# Mutating a minibinder against a Nocardia YbaB/EbfC protein

The starting design is a 75-residue minibinder that lays its third helix against a YbaB/EbfC family DNA-binding protein from Nocardia. All structures and binding effects here are computed, not measured in a laboratory.

Target sequence: MAEDERTAVGFALGARVRVTVDADGVVIDTRIDLEPDEVSYEQLALALTVAAQQARDLLVVAESTSLAAQPDSGEQSQVSHR

Starting binder: SEETKEKIEELKEKVEELMERLRRGEPVEEVIKELRKLAEELRDDEGLKLVAAVILFIANQLESGQKFRPRFEIV

Structure prediction before any mutation:
Amino acid sequence: MAEDERTAVGFALGARVRVTVDADGVVIDTRIDLEPDEVSYEQLALALTVAAQQARDLLVVAESTSLAAQPDSGEQSQVSHR
Amino acid sequence: SEETKEKIEELKEKVEELMERLRRGEPVEEVIKELRKLAEELRDDEGLKLVAAVILFIANQLESGQKFRPRFEIV
């Protein structure tokens, strides 16, 4: 089963705060590309939380966007006729 | 500075120790309190503020029942 390698990335403060979650919504990576004087400590902690939630929401949307839910069969790229 | 980098490494080690204690079965509330205490001590230090924010974020994730499998990197 290769379908659980999905990750999602959430962003805050533009693209300067990134949080990556795995398929279970567990935070597995954080990246902060900010100078210390650009944010307060509380703003940054909130931004990290917002990014994490955004990433988790993307996973939920991907599962819920099953209008023509074709799970990743792993062969989609081979059938590209472009 | 070198002193700031040394402190950051010390803080990472403290966080890793706390996460290990959580894995061993310590109450999550105790780990949350320790993490917040660390973050509060550091919030006014400009060199350590980013680390403090990550520590607070970890505590908030644990409080909300989220699992955290950290590799936290600050760029």

Residues belong to the binder unless labelled as the target's. A39 and R43 of helix 2 join K49, A52 and L56 of helix 3 around target Y41. K49 also hydrogen-bonds to the backbone of target P36 and V39. L50 and A53 meet target L44, while F57 rests among target V27, L48, T49 and A52. Near the C-terminus, R69 and V75 form backbone hydrogen bonds with target V27 and I32, respectively.

Each round mutates the reference, the best design so far, beginning with this one.

## Round 1

A39D and R43V leave predicted affinity about the same. D39 adds a hydrogen bond to target Y41, while V43 keeps touching that ring but gives up the salt bridge to target E42. Gain and loss may cancel, and neither mutation is kept.

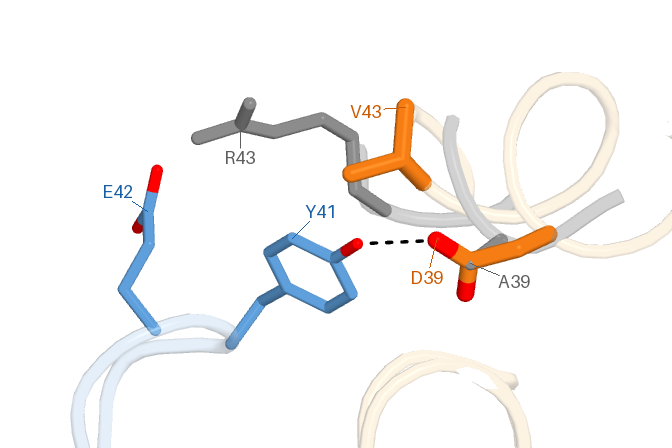
R43V and A39D beside target Y41 and E42, with old side chains gray, new ones orange and target residues blue. Throughout, dashed lines are the polar contacts of just the one model drawn; the text follows the consensus of the predictions, so the two can differ.

## Round 2

A53F and F68W are predicted to destabilize the complex greatly, leaving no reliable placement. A53 lies against target L44 in the reference, and F68 against target V27. Both side chains grow, so crowding is plausible.

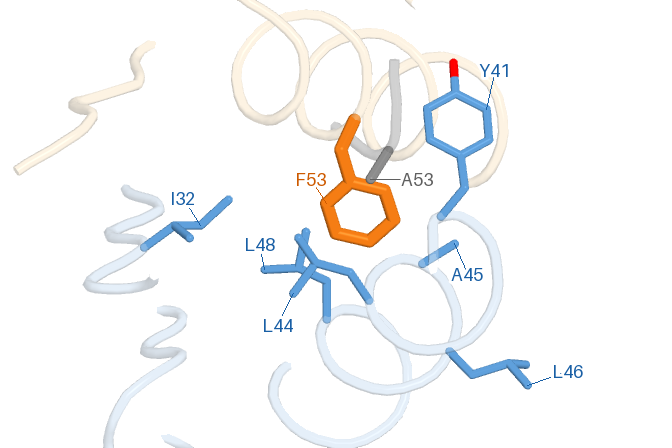
A53F near target Y41, L44, A45 and L48.

## Round 3

With L50D, F57V and R69L, predicted affinity falls sharply, and the binding mode becomes uncertain. Aspartate would bring charge to the nonpolar patch of target I32, P36 and L44, and valine would fill less of F57's site. R69 bonds through its backbone, so its replacement is harder to interpret.

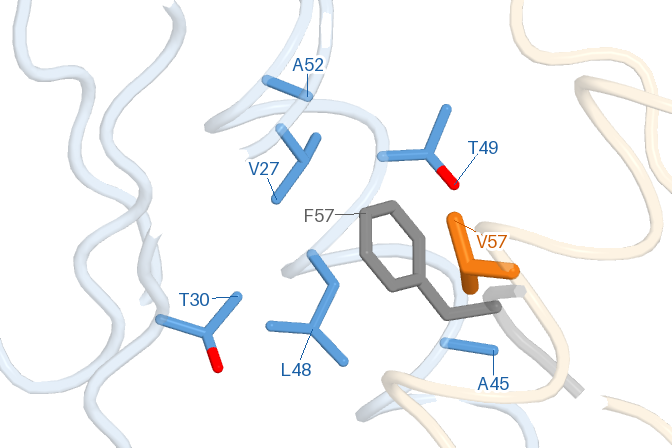
F57V among target V27, L48, T49 and A52.

## Round 4

E40N, R43E and V75Y are predicted to impair binding. The new contacts cannot be assigned, but E43 may repel target E42, the arginine's salt-bridge partner. Tyrosine may also fit poorly where V75 meets target R31.

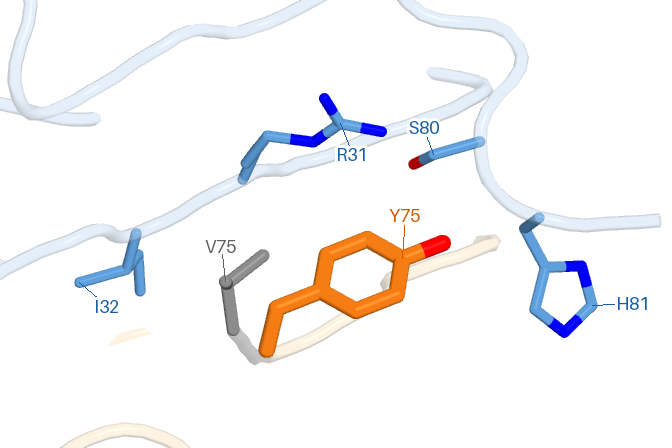
V75Y beside target R31 and I32.

## Round 5

R43K, L56N and Q61E are predicted to stabilize the complex, and all three enter the reference. E61 turns a hydrogen bond with target R56 into a salt bridge, a plausible source of the gain. K43 and N56 still touch target Y41 but lose target E42 and A45, respectively.

Elsewhere, A39 leaves target Y41, while R71 and E73 gain backbone hydrogen bonds to target T30 and I32, pairing the binder's strand with the target's. No single mutation can be credited.

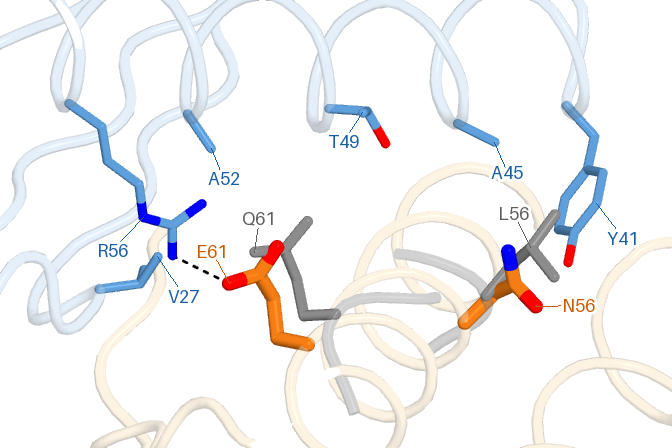
Q61E and L56N with target Y41, A45 and R56.

## Round 6

The variant carrying E46M, L50W and F57R is far inferior by the score and cannot be placed reliably. Tryptophan may overfill L50's space between target L34, P36 and L44, while arginine would put a charge in F57's largely nonpolar site.

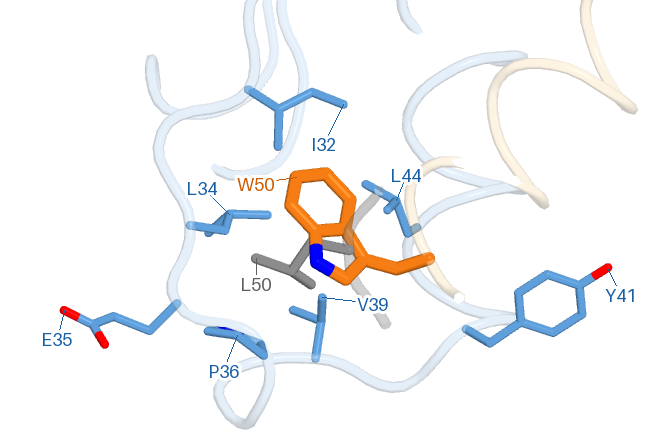
L50W near target L34, P36 and L44.

## Round 7

K43I, L50F and E61D cause a large decrease in predicted affinity. No dependable structure emerges. Phenylalanine may be too bulky at position 50 despite being hydrophobic, and the shorter aspartate may struggle to reach target R56.

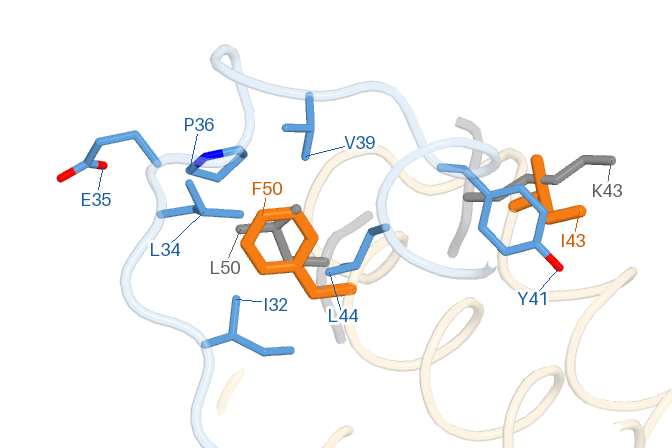
L50F and K43I with target P36, Y41 and L44.

## Round 8

K67F, F72Q and I74W produce a near tie by the score, so the reference stands. F67 retains contact with target V26, Q72 loses the packing against target T30, and W74 trades packing against target I32 for a backbone hydrogen bond to target T30. The binder shifts, with R71 now pairing with target I28 and E73 losing its backbone bonds. The two arrangements appear comparably favorable.

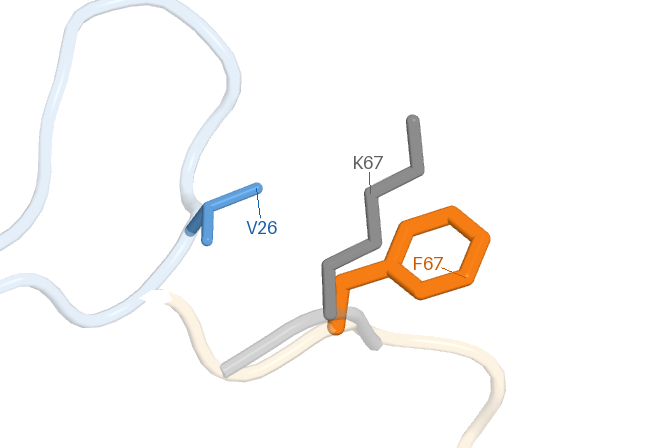
K67F beside target V26.

## Round 9

After K49S, F68R and R71Y, predicted affinity decreases. Serine loses K49's hydrogen bonds to the backbone of target P36 and V39, probably for lack of reach. R68 and Y71 hold no lasting contact, whereas their predecessors meet target V27 and T30. Any of these losses could matter.

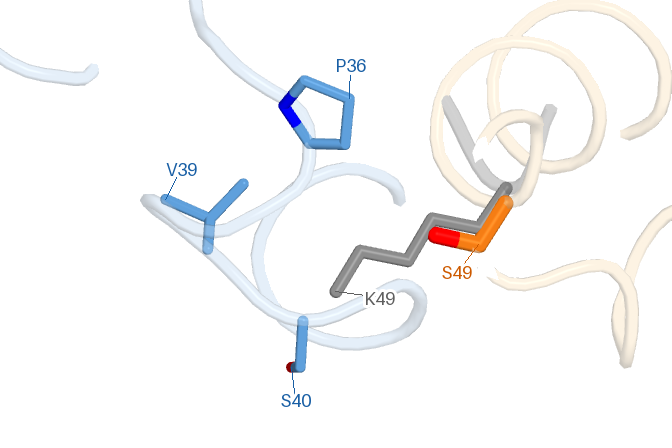
K49S near target P36, V39 and S40.

## Round 10

K49A and I74V are predicted to destabilize the complex. The bonds to target P36 and V39 disappear again, the smaller V74 loses target I32, and the strand's backbone bonds to target T30 break. The repeated loss suggests that K49 matters, though it is never mutated alone.

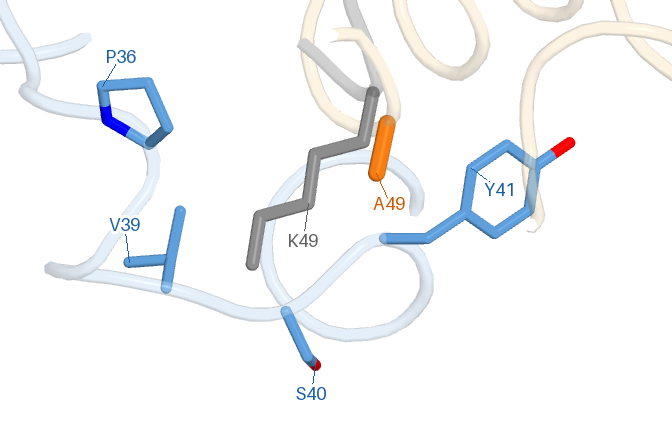
K49A near target P36, V39 and Y41.

## Round 11

E46K and R71K make little difference to predicted binding and are set aside. Position 46 only grazes target P36 with either charge. K71 keeps the backbone bond to target T30 and adds one to target I28, without evident benefit.

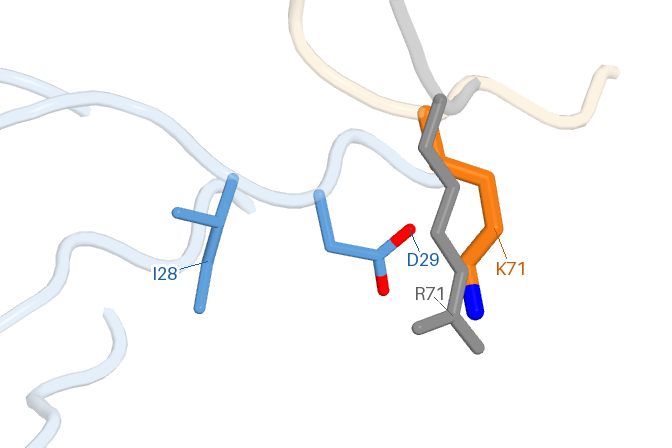
R71K beside target I28 and D29.

## Round 12

With F68M and E73D, predicted affinity holds steady, and the reference is retained. Methionine takes over the nonpolar contact with target V27, although K67 loses target V26. D73 preserves the bonds to target T30 and I32, presumably because they use only its backbone.

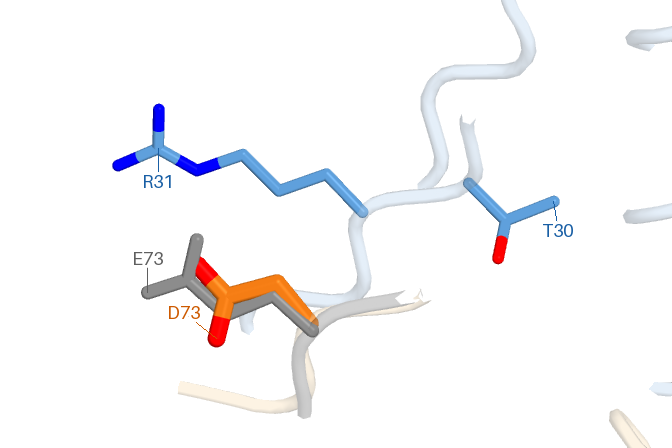
E73D beside target T30 and R31.

## Round 13

N56G and E73D are roughly neutral by the score and are not adopted. D73 again maintains strand pairing, though I74 loses target I32. Glycine gives up most of the contact with target Y41, suggesting that asparagine contributes little there.

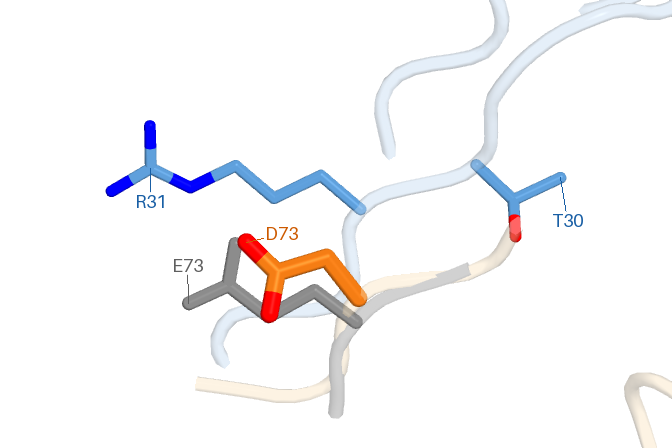
E73D with target strand residues T30 and R31.

## Round 14

V54A and K67R leave the predicted stability essentially unchanged, so neither carries forward. Position 54 only brushes target I32 and L48 before and after. R67 loses target V26 and F68 loses target V27, suggesting that these loop contacts are dispensable here.

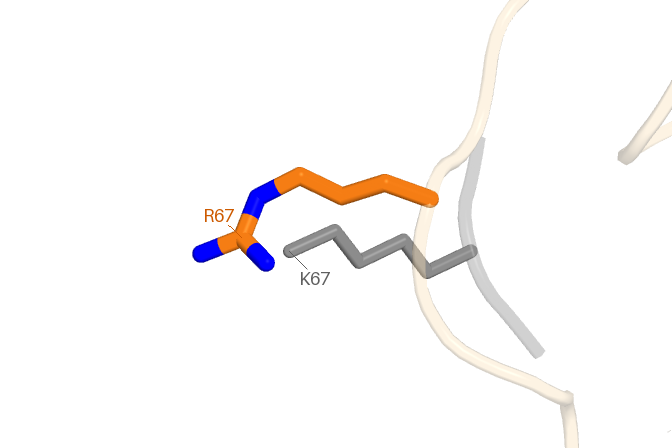
K67R, with the old binder overlaid on the new pose and no target residue near enough to draw.

## Round 15

A53T and V54I are predicted to impair binding. T53 adds target A45 to its neighbors and I54 settles against target T30 and I32, while I74 loses target I32. The larger, branched side chains may crowd the interface and disturb the strand despite their added contacts.

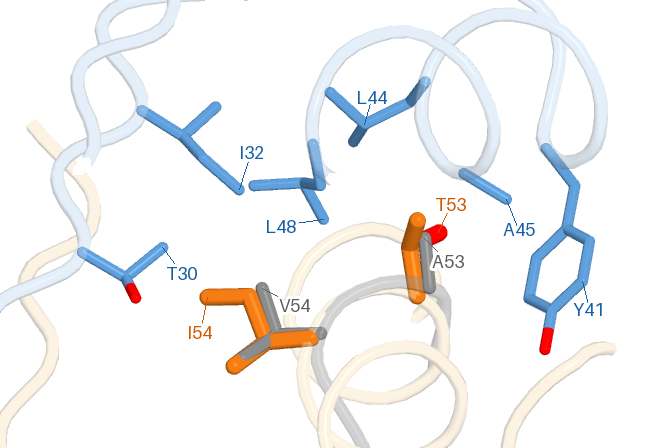
A53T and V54I among target T30, I32, L44 and A45.

## Round 16

K49E, L50N and F68E make predicted affinity fall steeply, with no trustworthy binding geometry. E49 cannot donate lysine's hydrogen bonds to backbone carbonyls. N50 and E68 would bring polar groups to hydrophobic target L44 and V27, so all three may contribute.

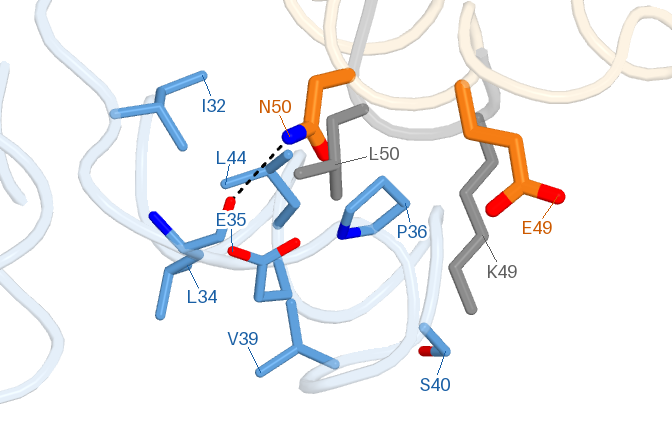
L50N and K49E near target L34, P36, V39 and L44.

## Round 17

With N56Y and F68P, predicted affinity rises sharply, and this variant becomes the reference. Y56 contacts both target Y41 and A45, and A53 also gains target A45. The broad aromatic ring plausibly covers this helix better than asparagine does.

P68 only skims target V26 and V27, and K67 loses target V26. Proline might instead help by stiffening the loop before the strand, but the two mutations' effects cannot be separated.

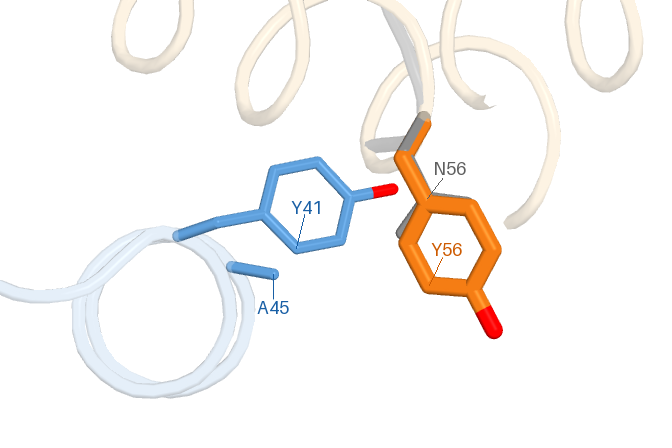
N56Y beside target Y41 and A45.

## Round 18

E2M, I58F and V75N are predicted to improve binding and are carried forward. M2 stays out of the interface, while F58 gains a faint contact with target T30. N75 keeps the backbone bond to target I32 but no longer lies against target R31 and D33. Elsewhere, F57 gains target V19 and E61 gains target V27, so the benefit may come from a better-seated helix 3.

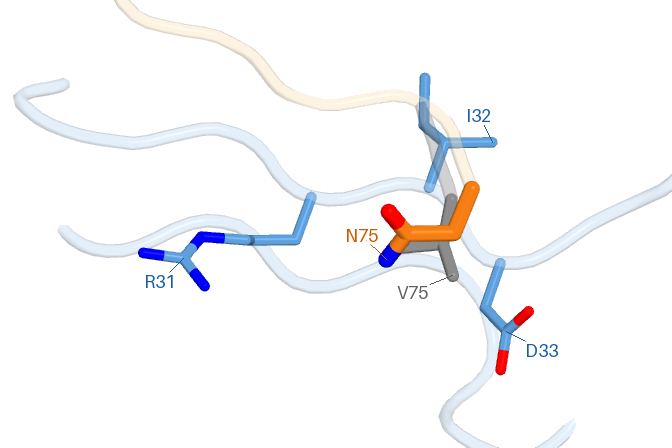
V75N beside target R31, I32 and D33.

## Round 19

K49Q, F57L and P68K are predicted to impair binding severely, and the binder's position is unresolved. Glutamine lacks K49's charge and reach, leucine may underfill the site around target V19, V27 and L48, and K68 removes proline's constraint on the loop.

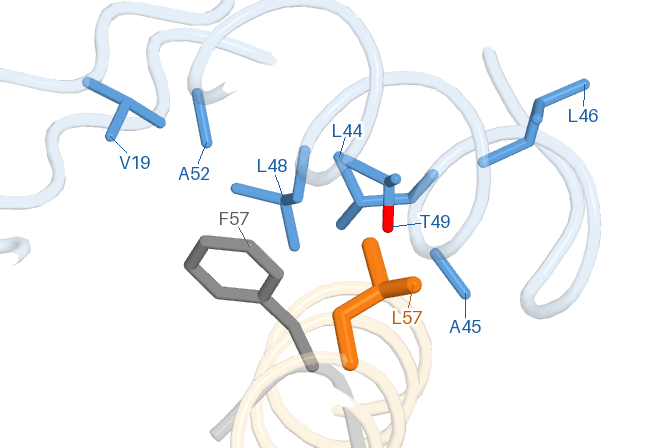
F57L near target V19, L48, T49 and A52, with the variant overlaid on the earlier design's pose.

## The resulting design

The best design comes from round 18 and is far superior to the start by the score, with a confidently predicted interface. It carries E2M, R43K, L56Y, I58F, Q61E, F68P and V75N.

Final binder: SMETKEKIEELKEKVEELMERLRRGEPVEEVIKELRKLAEELKDDEGLKLVAAVIYFFANELESGQKPRPRFEIN

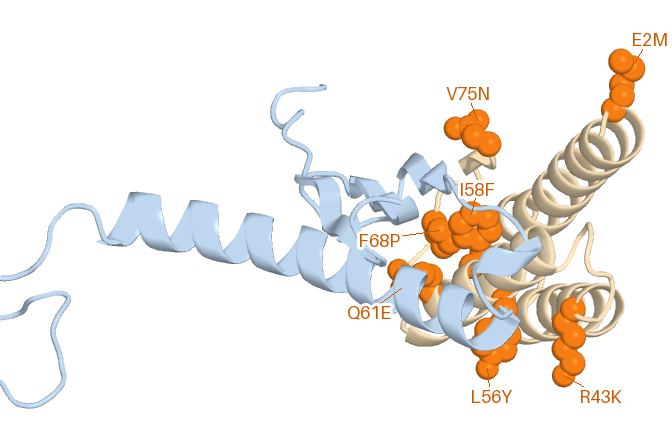
The final complex, with the target pale blue, the binder pale orange and side chains that differ from the start as orange spheres.

## What this target wants

The predictions favor a closely fitted helix with a paired strand beside it. Because every round combines mutations, preferences at single positions remain inferences.

Helix 3 carries the hydrophobic center: leucine at 50 against target P36 and L44, a small alanine at 53, and phenylalanine at 57 among target V19, V27 and L48. Tyrosine at 56, over target Y41 and A45, is favored together with proline at loop position 68. Polar anchors flank this center, with K49 bonding to the backbone of target P36 and V39, and E61 pairing with target R56.

Positions 69 to 75 follow target V27 to I32, largely through backbone hydrogen bonds, and tolerate conservative mutations at 71 and 73. The predictions disfavor polar or aromatic residues at 50, larger ones at 53, replacement of K49 or F57, and charged or very bulky residues at 68.